The surface this nanobody covers is a helix and the long loop that follows it, together with a few residues from neighboring loops. It belongs to a ribosomal protein S18 acetylase RimI-like enzyme from Promicromonosporaceae. None of these binders has been made or tested, so every structure and binding effect is a prediction.

The target sequence is: MTEVLGARGSRPAEAGVERVPFEHPDAVELRLAAVAELAERYGDDGDAAEYFDPATIVATVVIRVGGVAAAGGSVRDLSGADDGVDGLHPPGTGEVKRVFVGPGFRRRGLSTLIMGELEKSAREAGLARLVLETGTEQPEAIALYEKLGYERIAPYGKYAGEPEQRCYGKAL

The starting nanobody is: EVQLVESGGGLVQPGRSLTLSCAASGFTISGYILGWYRQAPGKQRELVAAILREVMRNADSVKGRFTISRDNAKNSIYLQMNSLRPEDTALYYCAAKNEYTGTDYWGQGTQVTVSS

Computed backbone of the complex, before any changes:
């Protein structure tokens, strides 16, 4: 019963969240769409992606709406990886990466559905916490993470120390 | 040494076609997001077309006219440009971006001029 009654403003029967391989065509399409949007928004500065070993992927999820890949995201395992500052990420640390909602599918609660399934997958994989990084120019994303129980944490990663960076974490 | 070298640009009349080529050396293109960008004088550089794995996307301004492709065996990237218009006049660059390591490579560009 609970799965049929989805979030406010969504129809769960059409917008099911699916776990897929990271290289699934829908996941690839969403990642390319995200790169294209960044290129249009910021010109072609081609900002290099942070270090991201695909062997560390724990889960990838997508949502299809009307057969179209509408949203997606991944979790990777950061346990023991260089934190980009002065140490290593603790055991059981996962990171939310590559969350993207296609422009025509925004403001329908899809990011919430993506985050929920990613958190569930992280718990099933035995991770103790999730972290993520975002920026001050994305206030809607920050608001979502705070609503979902994420709290501000110390900077990590390639952009640690940049004034626009914001890092968030949540115990699982 | 890593290089991306564009070729195939030139002066063409409106309505004609060109194929741009980009030869990569010093790395293997199969693991990269591959793209063609263009920049007209005084304008911001813009993405024209991109390919990742088997998925392709074009900018709206060239949709239906331009097609990106690649040949992994030749380590090369292509842009087929059909129905060229004067507003397609620009310096065209190929780029390869590694979404995992943050490495970006850019060519020096090839000029396309569409004029009567």
């Amino acid at each position: 019963m609970t799965e049929v009654l989805g979030a406010r403003g969504s129809r769960p029967a059409e917008a099911g969240v699916e776990r897929v391989p990271f290289e699934h065509p829908d996941a690839v399409e969403l990642r390319l769409a995200a790169v294209a949007e960044l290129a249009e928004r910021y010109g072609d500065d081609g900002d290099a992606a942070e270090y991201f070993d695909p062997a560390t992927i724990v889960a990838t999820v997508v949502i299809r709406v009307g057969g179209v890949a509408a949203a997606g995201g991944s979790v990777r395992d950061l346990s023991g990886a260089d934190d980009g500052v002065d140490g290593l990420h603790p055991p059981g640390t996962g990171e939310v990466k590559r969350v993207f909602v296609g422009p025509g599918f925004r403001r329908r609660g899809l990011s919430t559905l993506i985050m929920g399934e990613l958190e569930k997958s992280a718990r099933e994989a035995g991770l103790a916490r999730l972290v993520l990084e975002t920026g001050t120019e994305q206030p809607e994303a920050i608001a979502l993470y705070e609503k979902l129980g994420y709290e501000r944490i110390a900077p990590y990663g390639k952009y640690a120390g940049e004034p626009e960076q914001r890092c968030y974490g949540k115990a699982l | 040494e890593v290089q991306l070298v564009e070729s195939g640009g030139g002066l063409v009349q409106p309505g004609r076609s060109l194929t741009l080529s980009c030869a990569a050396s010093g790395f293997t293109i199969s693991g990269y997001i591959l793209g063609w960008y263009r920049q007209a004088p005084g304008k911001q550089r813009e993405l024209v077309a991109a390919i990742l794995r088997e998925v392709m996307r074009n900018a709206d301004s060239v949709k239906g006219r331009f097609t990106i492709s690649r040949d992994n065996a030749k380590n090369s990237i292509y842009l087929q440009m059909n129905s060229l218009r004067p507003e397609d006049t620009a310096l065209y660059y190929c780029a390869a971006k590694n979404e995992y390591t943050g490495t970006d490579y850019w060519g020096q560009g090839t000029q396309v001029t569409v004029s009567s």

Numbering runs sequentially along each chain, without an antibody scheme. Each candidate is made from, and compared with, the best design so far, called the parent sequence.

D104T replaces the binder's Asp104, a CDR3 residue that grazes target Gly46, Asp47 and Ala48. Judge this candidate: does predicted binding drop? No, it holds about steady, and the parent sequence stays. Thr104 only brushes target Asp45. Removing a negative charge beside this acidic loop apparently achieves little in itself.

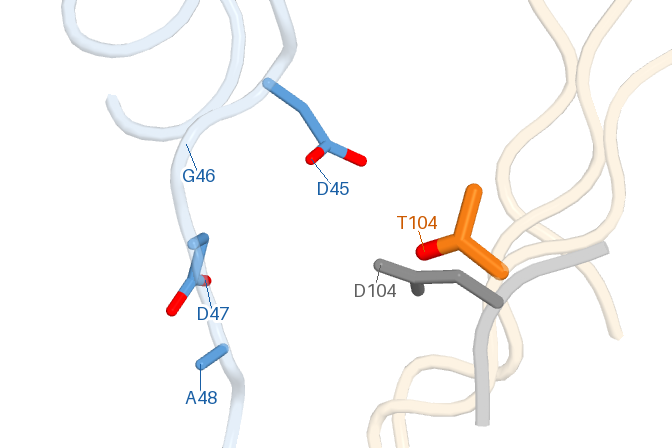
D104T beside target Asp45 to Ala48, with the old side chain gray, the new one orange and target residues blue. Each close-up shows one of several predicted models, with close polar atoms joined by dashes; a bond that most other predictions lack is treated as absent in the text.

L52M/Y100I alters two binder loops. Leu52 in CDR2 rests on target Val28 and Leu32. Tyr100 in CDR3 lies against target Phe22, Phe52 and Pro54, hydrogen bonds to Glu23 and pairs its backbone with that of Phe52. Is binding lost? Yes, predicted binding declines sharply. The candidate has no reliable placement on the target. Both edits reshape side chains that meet hydrophobic patches, so either could be responsible.

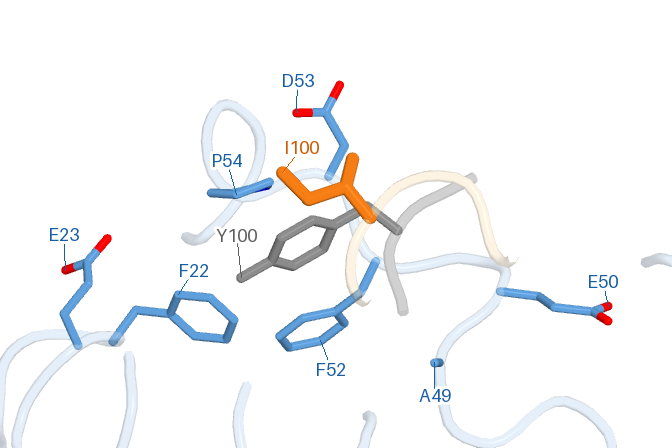
Y100I near target Phe22, Glu23, Phe52 and Pro54.

V55L/Y100W enlarges both the binder's Val55, which touches target Val28, Glu29 and Leu32 from CDR2, and the ring that meets target Phe22, Phe52 and Pro54. Should we consider this a downgrade? Yes, a predicted downgrade. Its binding position is uncertain. Crowding is plausible, but we cannot assign it to one edit.

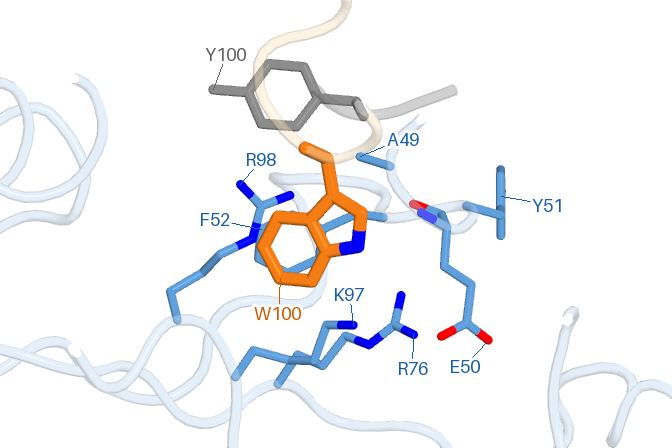
Y100W laid onto the parent sequence's pose, near target Tyr51, Phe52 and Arg98.

L52W puts tryptophan where the binder's leucine meets Val28 and Leu32 on the target helix. Would it outcompete the parent sequence? No, it is predicted to lose by a wide margin. No dependable pose emerges, but the edit stands alone, suggesting that a rigid double ring is too bulky for the space leucine fills.

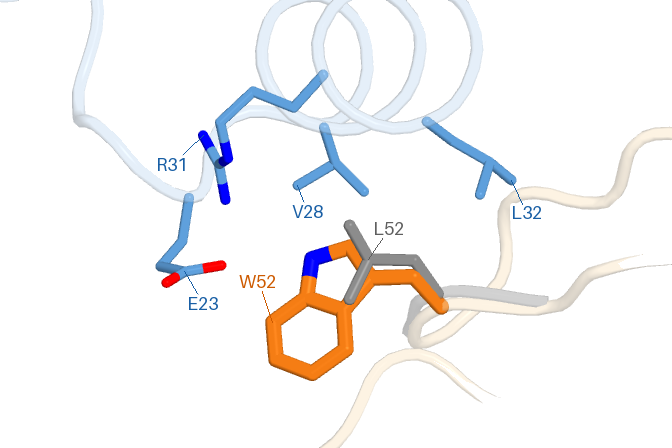
L52W laid onto the parent sequence's pose, near target Val28, Arg31 and Leu32.

T101L changes a CDR3 threonine that only skims target Ala49. Judge this one: does modelled binding drop? Yes, it drops. The new contacts are uncertain, and the threonine's faint contact does not explain the loss.

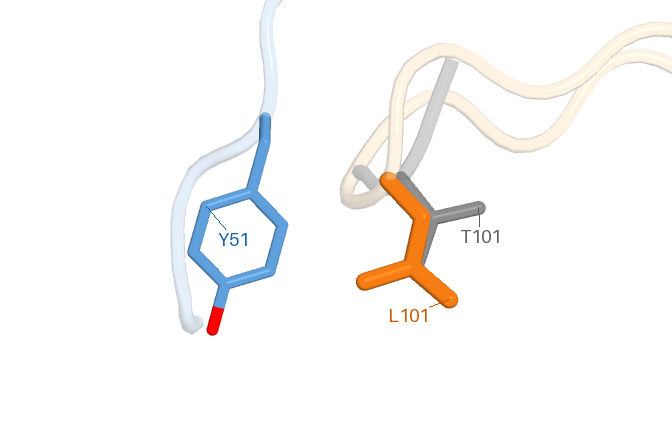
T101L beside target Tyr51.

E99Q/Y100E edits adjacent CDR3 residues. The binder's Glu99 forms salt bridges with target Arg31 and Arg98, plus a backbone hydrogen bond to Arg98, while Tyr100 covers the patch around target Phe52. Is binding lost with this pair? Yes, computed binding falls steeply, leaving no trustworthy pose. Glutamine cannot form salt bridges, and glutamate brings a charge to a nonpolar patch. Either or both could account for the fall.

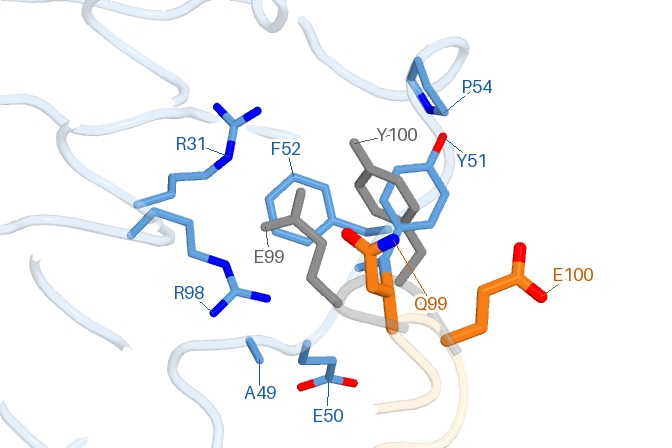
E99Q/Y100E near target Arg31, Phe52, Pro54 and Arg98.

Y100V changes only the binder tyrosine that contacts target Phe22, Glu23, Phe52 and Pro54. Does this count as a downgrade from the parent sequence? Yes, it is computed to be one. With no firm pose we can only infer the cause: valine is hydrophobic, but probably too short to cover what the ring covers.

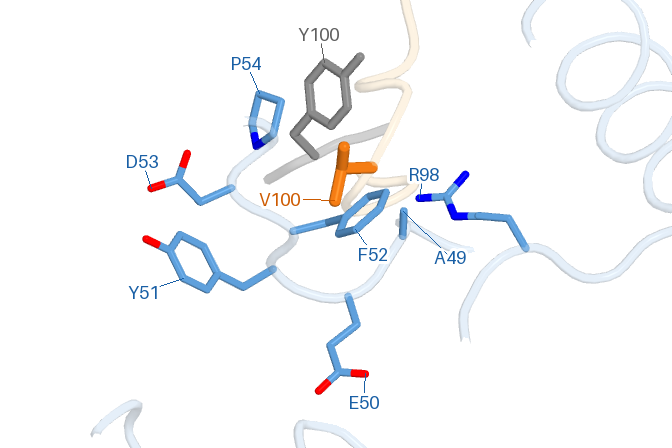
Y100V laid onto the parent sequence's pose, near target Tyr51, Phe52 and Pro54.

D104K reverses the charge of the binder aspartate that lies loosely beside target Gly46, Asp47 and Ala48. Would this candidate outcompete the parent sequence? Yes, it is predicted to win by a wide margin, and it becomes the parent sequence. Lys104 forms salt bridges with target Asp44 and Asp45. Elsewhere, binder Gln44 leaves target Gly43, and binder Glu99 comes near the like charge of target Glu23. Since threonine at 104 makes little difference, the gain probably comes from adding a positive charge on a side chain long enough to reach both acids.

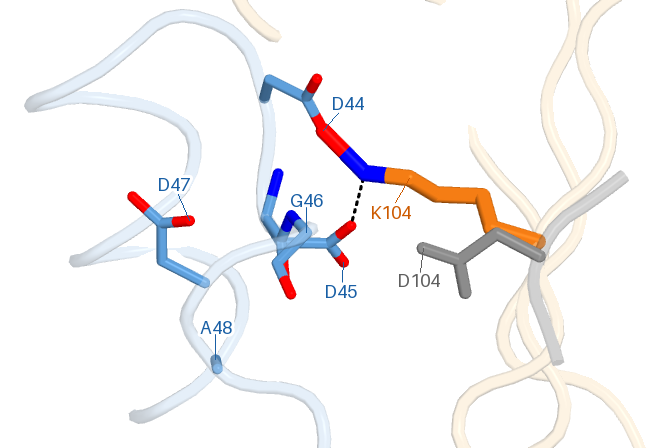
D104K beside the target loop from Asp44 to Ala48.

K97Y/Y100K changes two CDR3 residues. In the parent sequence, Lys97 hydrogen bonds to the backbone of target Asp45 and leans on Ala49, while Tyr100 engages target Glu23, Phe52 and Pro54. Judge the pair: does predicted binding drop? Yes, it drops a long way, and the binder cannot be placed with confidence. One edit takes a positive charge away from the acidic loop and the other puts one at a hydrophobic patch, so both are suspects.

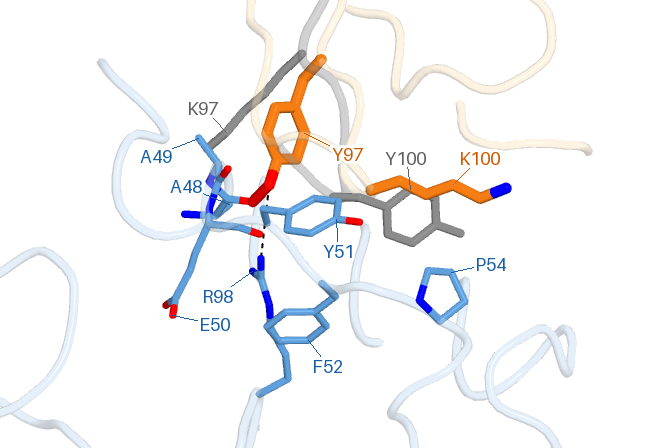
K97Y/Y100K near target Ala49, Phe52 and Pro54.

G102A adds a methyl group to a CDR3 glycine in light contact with target Ala49, Glu50 and Tyr51. Is binding lost? Yes, modelled binding declines. Ala102 merely grazes target Ala49 and Lys158, which does little to explain the result. The loop may need a backbone shape that glycine adopts more easily.

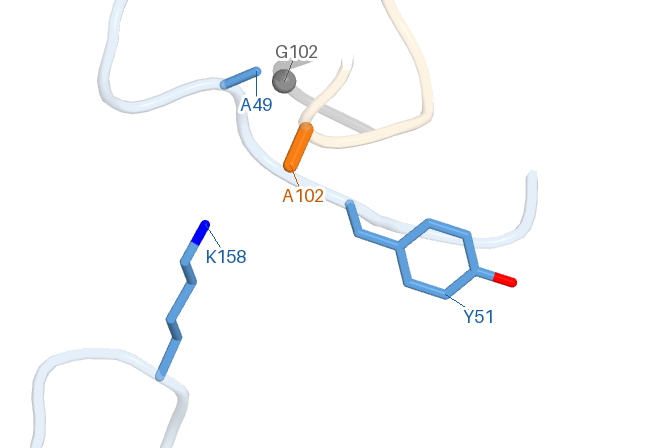
G102A near target Ala49, Tyr51 and Lys158.

V55Y replaces the CDR2 valine seated on target Val28, Glu29 and Leu32. Should it be considered a downgrade? Yes, a large predicted downgrade. Tyr55 instead meets target Val35, Ala36, Ala39 and Asp45. Binder Arg53 loses its packing with target Val28, as does Tyr100 with target Phe52, and binder Glu99 loses its backbone hydrogen bond to target Arg98. The ring probably cannot fit the valine's seat and displaces the whole binder.

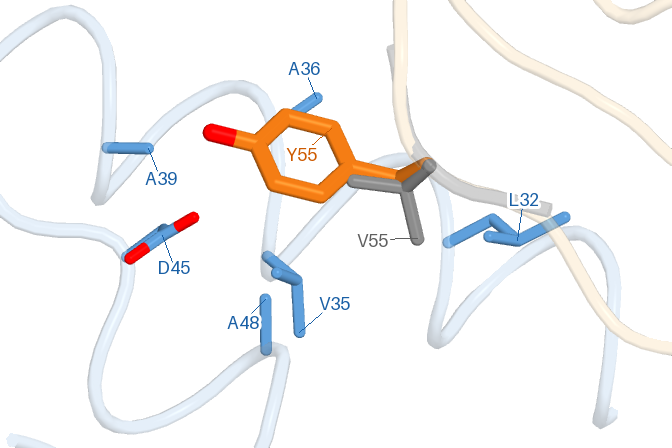
V55Y with the old binder laid onto the new pose, near target Val35, Ala36, Ala39 and Asp45.

R53Y/Y100F edits two binder residues that reach target Glu23. Arg53 in CDR2 forms a salt bridge with it and touches target Val28, close to the like charge of target Arg31. Tyr100 hydrogen bonds to it while resting on target Phe52 and Pro54. Would this candidate outcompete the parent sequence? Yes, it is expected to, and both edits carry forward. Tyr53 lies against target Glu23 and Val28. Phe100 covers target Phe22, Phe52 and Pro54 and keeps the backbone bond to Phe52. Binder Val55 gains target Pro25, binder Ile33 loses target Val35, and binder Glu99 is no longer close to target Glu23. Less charge repulsion may outweigh the lost polar bonds, though neither edit can be credited alone.

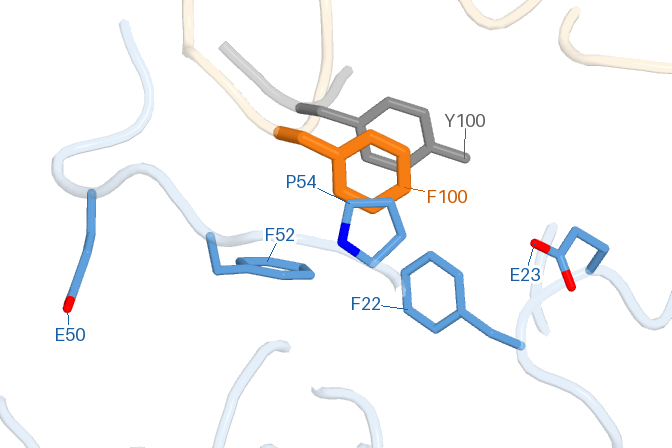
Y100F near target Phe22, Glu23, Phe52 and Pro54.

Y53L swaps the binder ring on target Glu23 and Val28 for leucine. Judge the swap: does computed binding drop? No, it stays roughly level, and the parent sequence keeps Tyr53. Leu53 retains only the Glu23 contact, so neither the ring nor its reach to Val28 seems essential.

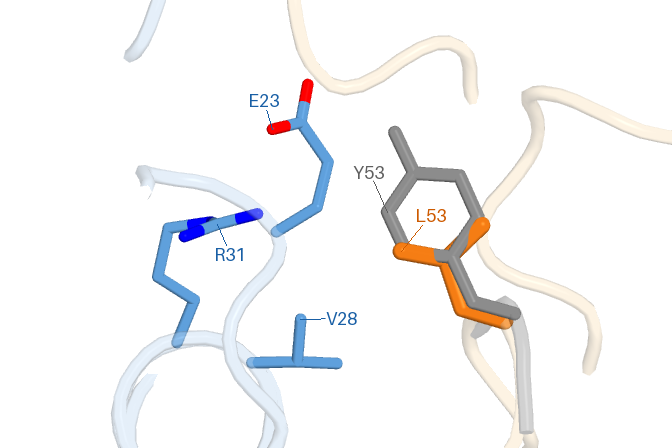
Y53L near target Glu23, Val28 and Arg31.

L52V/F100E shortens the binder leucine on target Val28 and Leu32 and replaces the ring on target Phe22, Phe52 and Pro54 with an acid. Is binding lost? Yes, predicted binding declines heavily, and no convincing complex forms. Valine may leave a gap, and burying glutamate is generally costly, but the two effects cannot be separated.

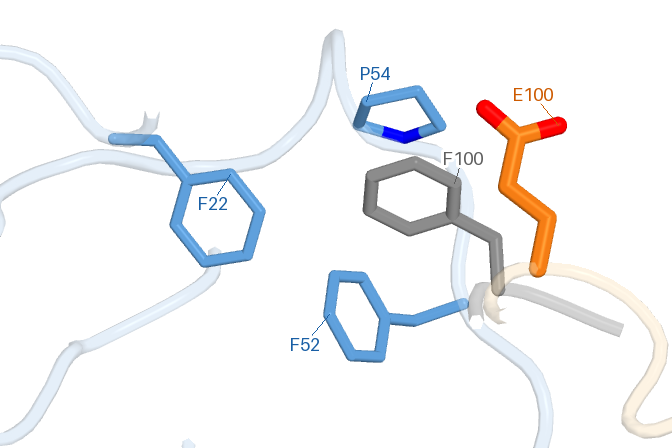
F100E laid onto the parent sequence's pose, near target Phe22, Phe52 and Pro54.

R57Y replaces a CDR2 arginine lying along target Leu32 and Ala33. Is this a downgrade? No, the prediction is essentially a lateral move, and Arg57 stays. Tyr57 touches target Ala36, while the binder's framework Tyr37 loses contact with target Ala39. The arginine has no salt bridge to give up, so one modest packing contact may simply replace another.

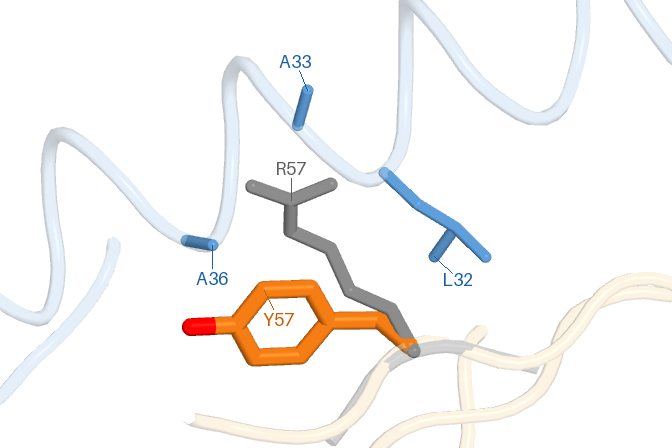
R57Y near target Leu32, Ala33 and Ala36.

R57Y/F100L again replaces the arginine on target Leu32 and Ala33, and puts leucine in place of the binder ring on target Phe22, Phe52 and Pro54. Would it outcompete the parent sequence? No, it is expected to lose badly. Tyr57 again meets target Ala36. Leu100 keeps target Phe52, Pro54 and the backbone bond, but misses Phe22. Because R57Y alone is about neutral, F100L is the likely cause, suggesting that this patch needs the breadth of a ring.

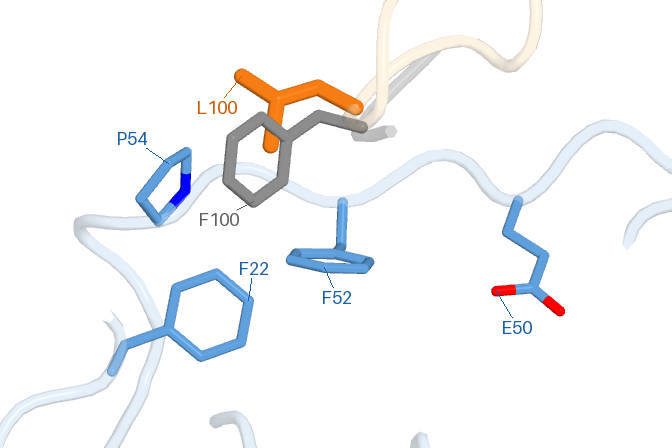
F100L near target Phe22, Phe52 and Pro54.

F100Y/T101R adds a hydroxyl to the binder ring on target Phe22, Phe52 and Pro54, and replaces the neighboring threonine, which now rests on target Tyr51. Judge this candidate: does predicted binding drop? No, it climbs, and both edits enter the parent sequence. Tyr100 keeps the same contacts without regaining the hydrogen bond to target Glu23, and Arg101 lies against Tyr51. Target Asp47 gains packing from binder Lys97 and a backbone hydrogen bond with binder Lys104, while binder Tyr37 leaves target Ala39. Arginine may suit an aromatic partner in an acidic loop, but neither edit is tried alone.

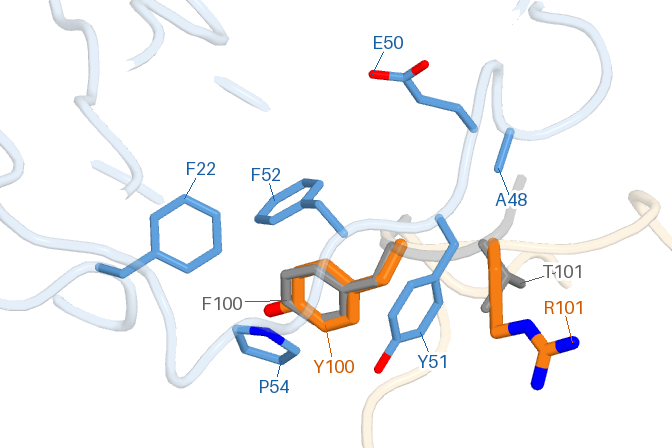
F100Y/T101R near target Phe22, Tyr51, Phe52 and Pro54.

K104H replaces the binder lysine that bridges target Asp44 and Asp45 and makes a backbone hydrogen bond to Asp47. Is binding lost? Yes, modelled binding declines greatly, so Lys104 stays. His104 only skims target Asp45 and Gly46. Binder Gln44 and Arg45 lose hydrogen bonds to the backbones of target Glu40 and Gly43, and binder Lys97 leaves target Asp47. Histidine is shorter and mostly uncharged at neutral pH, which fits the inference that this position needs both reach and positive charge.

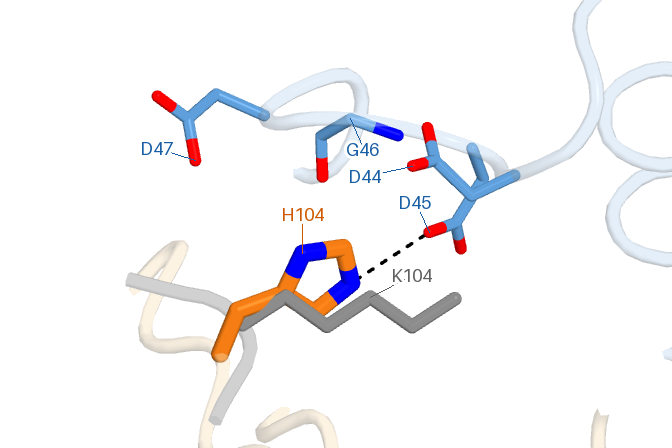
K104H beside the target loop from Asp44 to Asp47.

The best design overall carries R53Y/T101R/D104K, with position 100 back at tyrosine. It is predicted to bind far better than the starting nanobody, through a confidently modelled interface.

Its sequence is: EVQLVESGGGLVQPGRSLTLSCAASGFTISGYILGWYRQAPGKQRELVAAILYEVMRNADSVKGRFTISRDNAKNSIYLQMNSLRPEDTALYYCAAKNEYRGTKYWGQGTQVTVSS

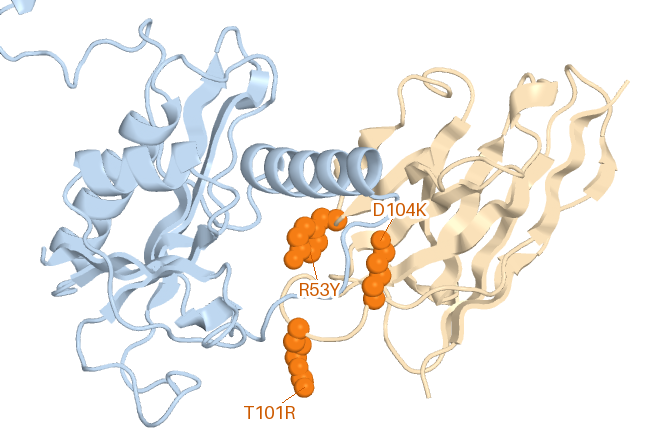
The whole final complex, with the target pale blue, the binder pale orange and the side chains of R53Y/T101R/D104K as orange spheres.

Against this target, the predictions favor a CDR3 that brings positive charge to the acidic loop. Binder Lys104, pairing with target Asp44 and Asp45, is the clearest case, and aspartate, threonine and histidine all fall short of it. The best design also places Arg45 and Lys97 at those acids, Arg101 on target Tyr51, and Glu99 against target Arg31 and Arg98. At binder position 100, the predictions favor tyrosine or phenylalanine over target Phe22, Phe52 and Pro54, with a backbone bond to Phe52. Every candidate with an aliphatic, charged or tryptophan side chain there fares worse, though most carry a second edit.

Along the target helix, the predictions favor compact hydrophobic side chains, with binder Leu52 and Val55 on target Val28 and Leu32. Binder position 53 accepts tyrosine or leucine, and 57 accepts arginine or tyrosine. The binder changes they advise against are large rings at 52 or 55, leucine at 101, alanine in place of Gly102, and giving up the ring at 100 or the positive charge at 104.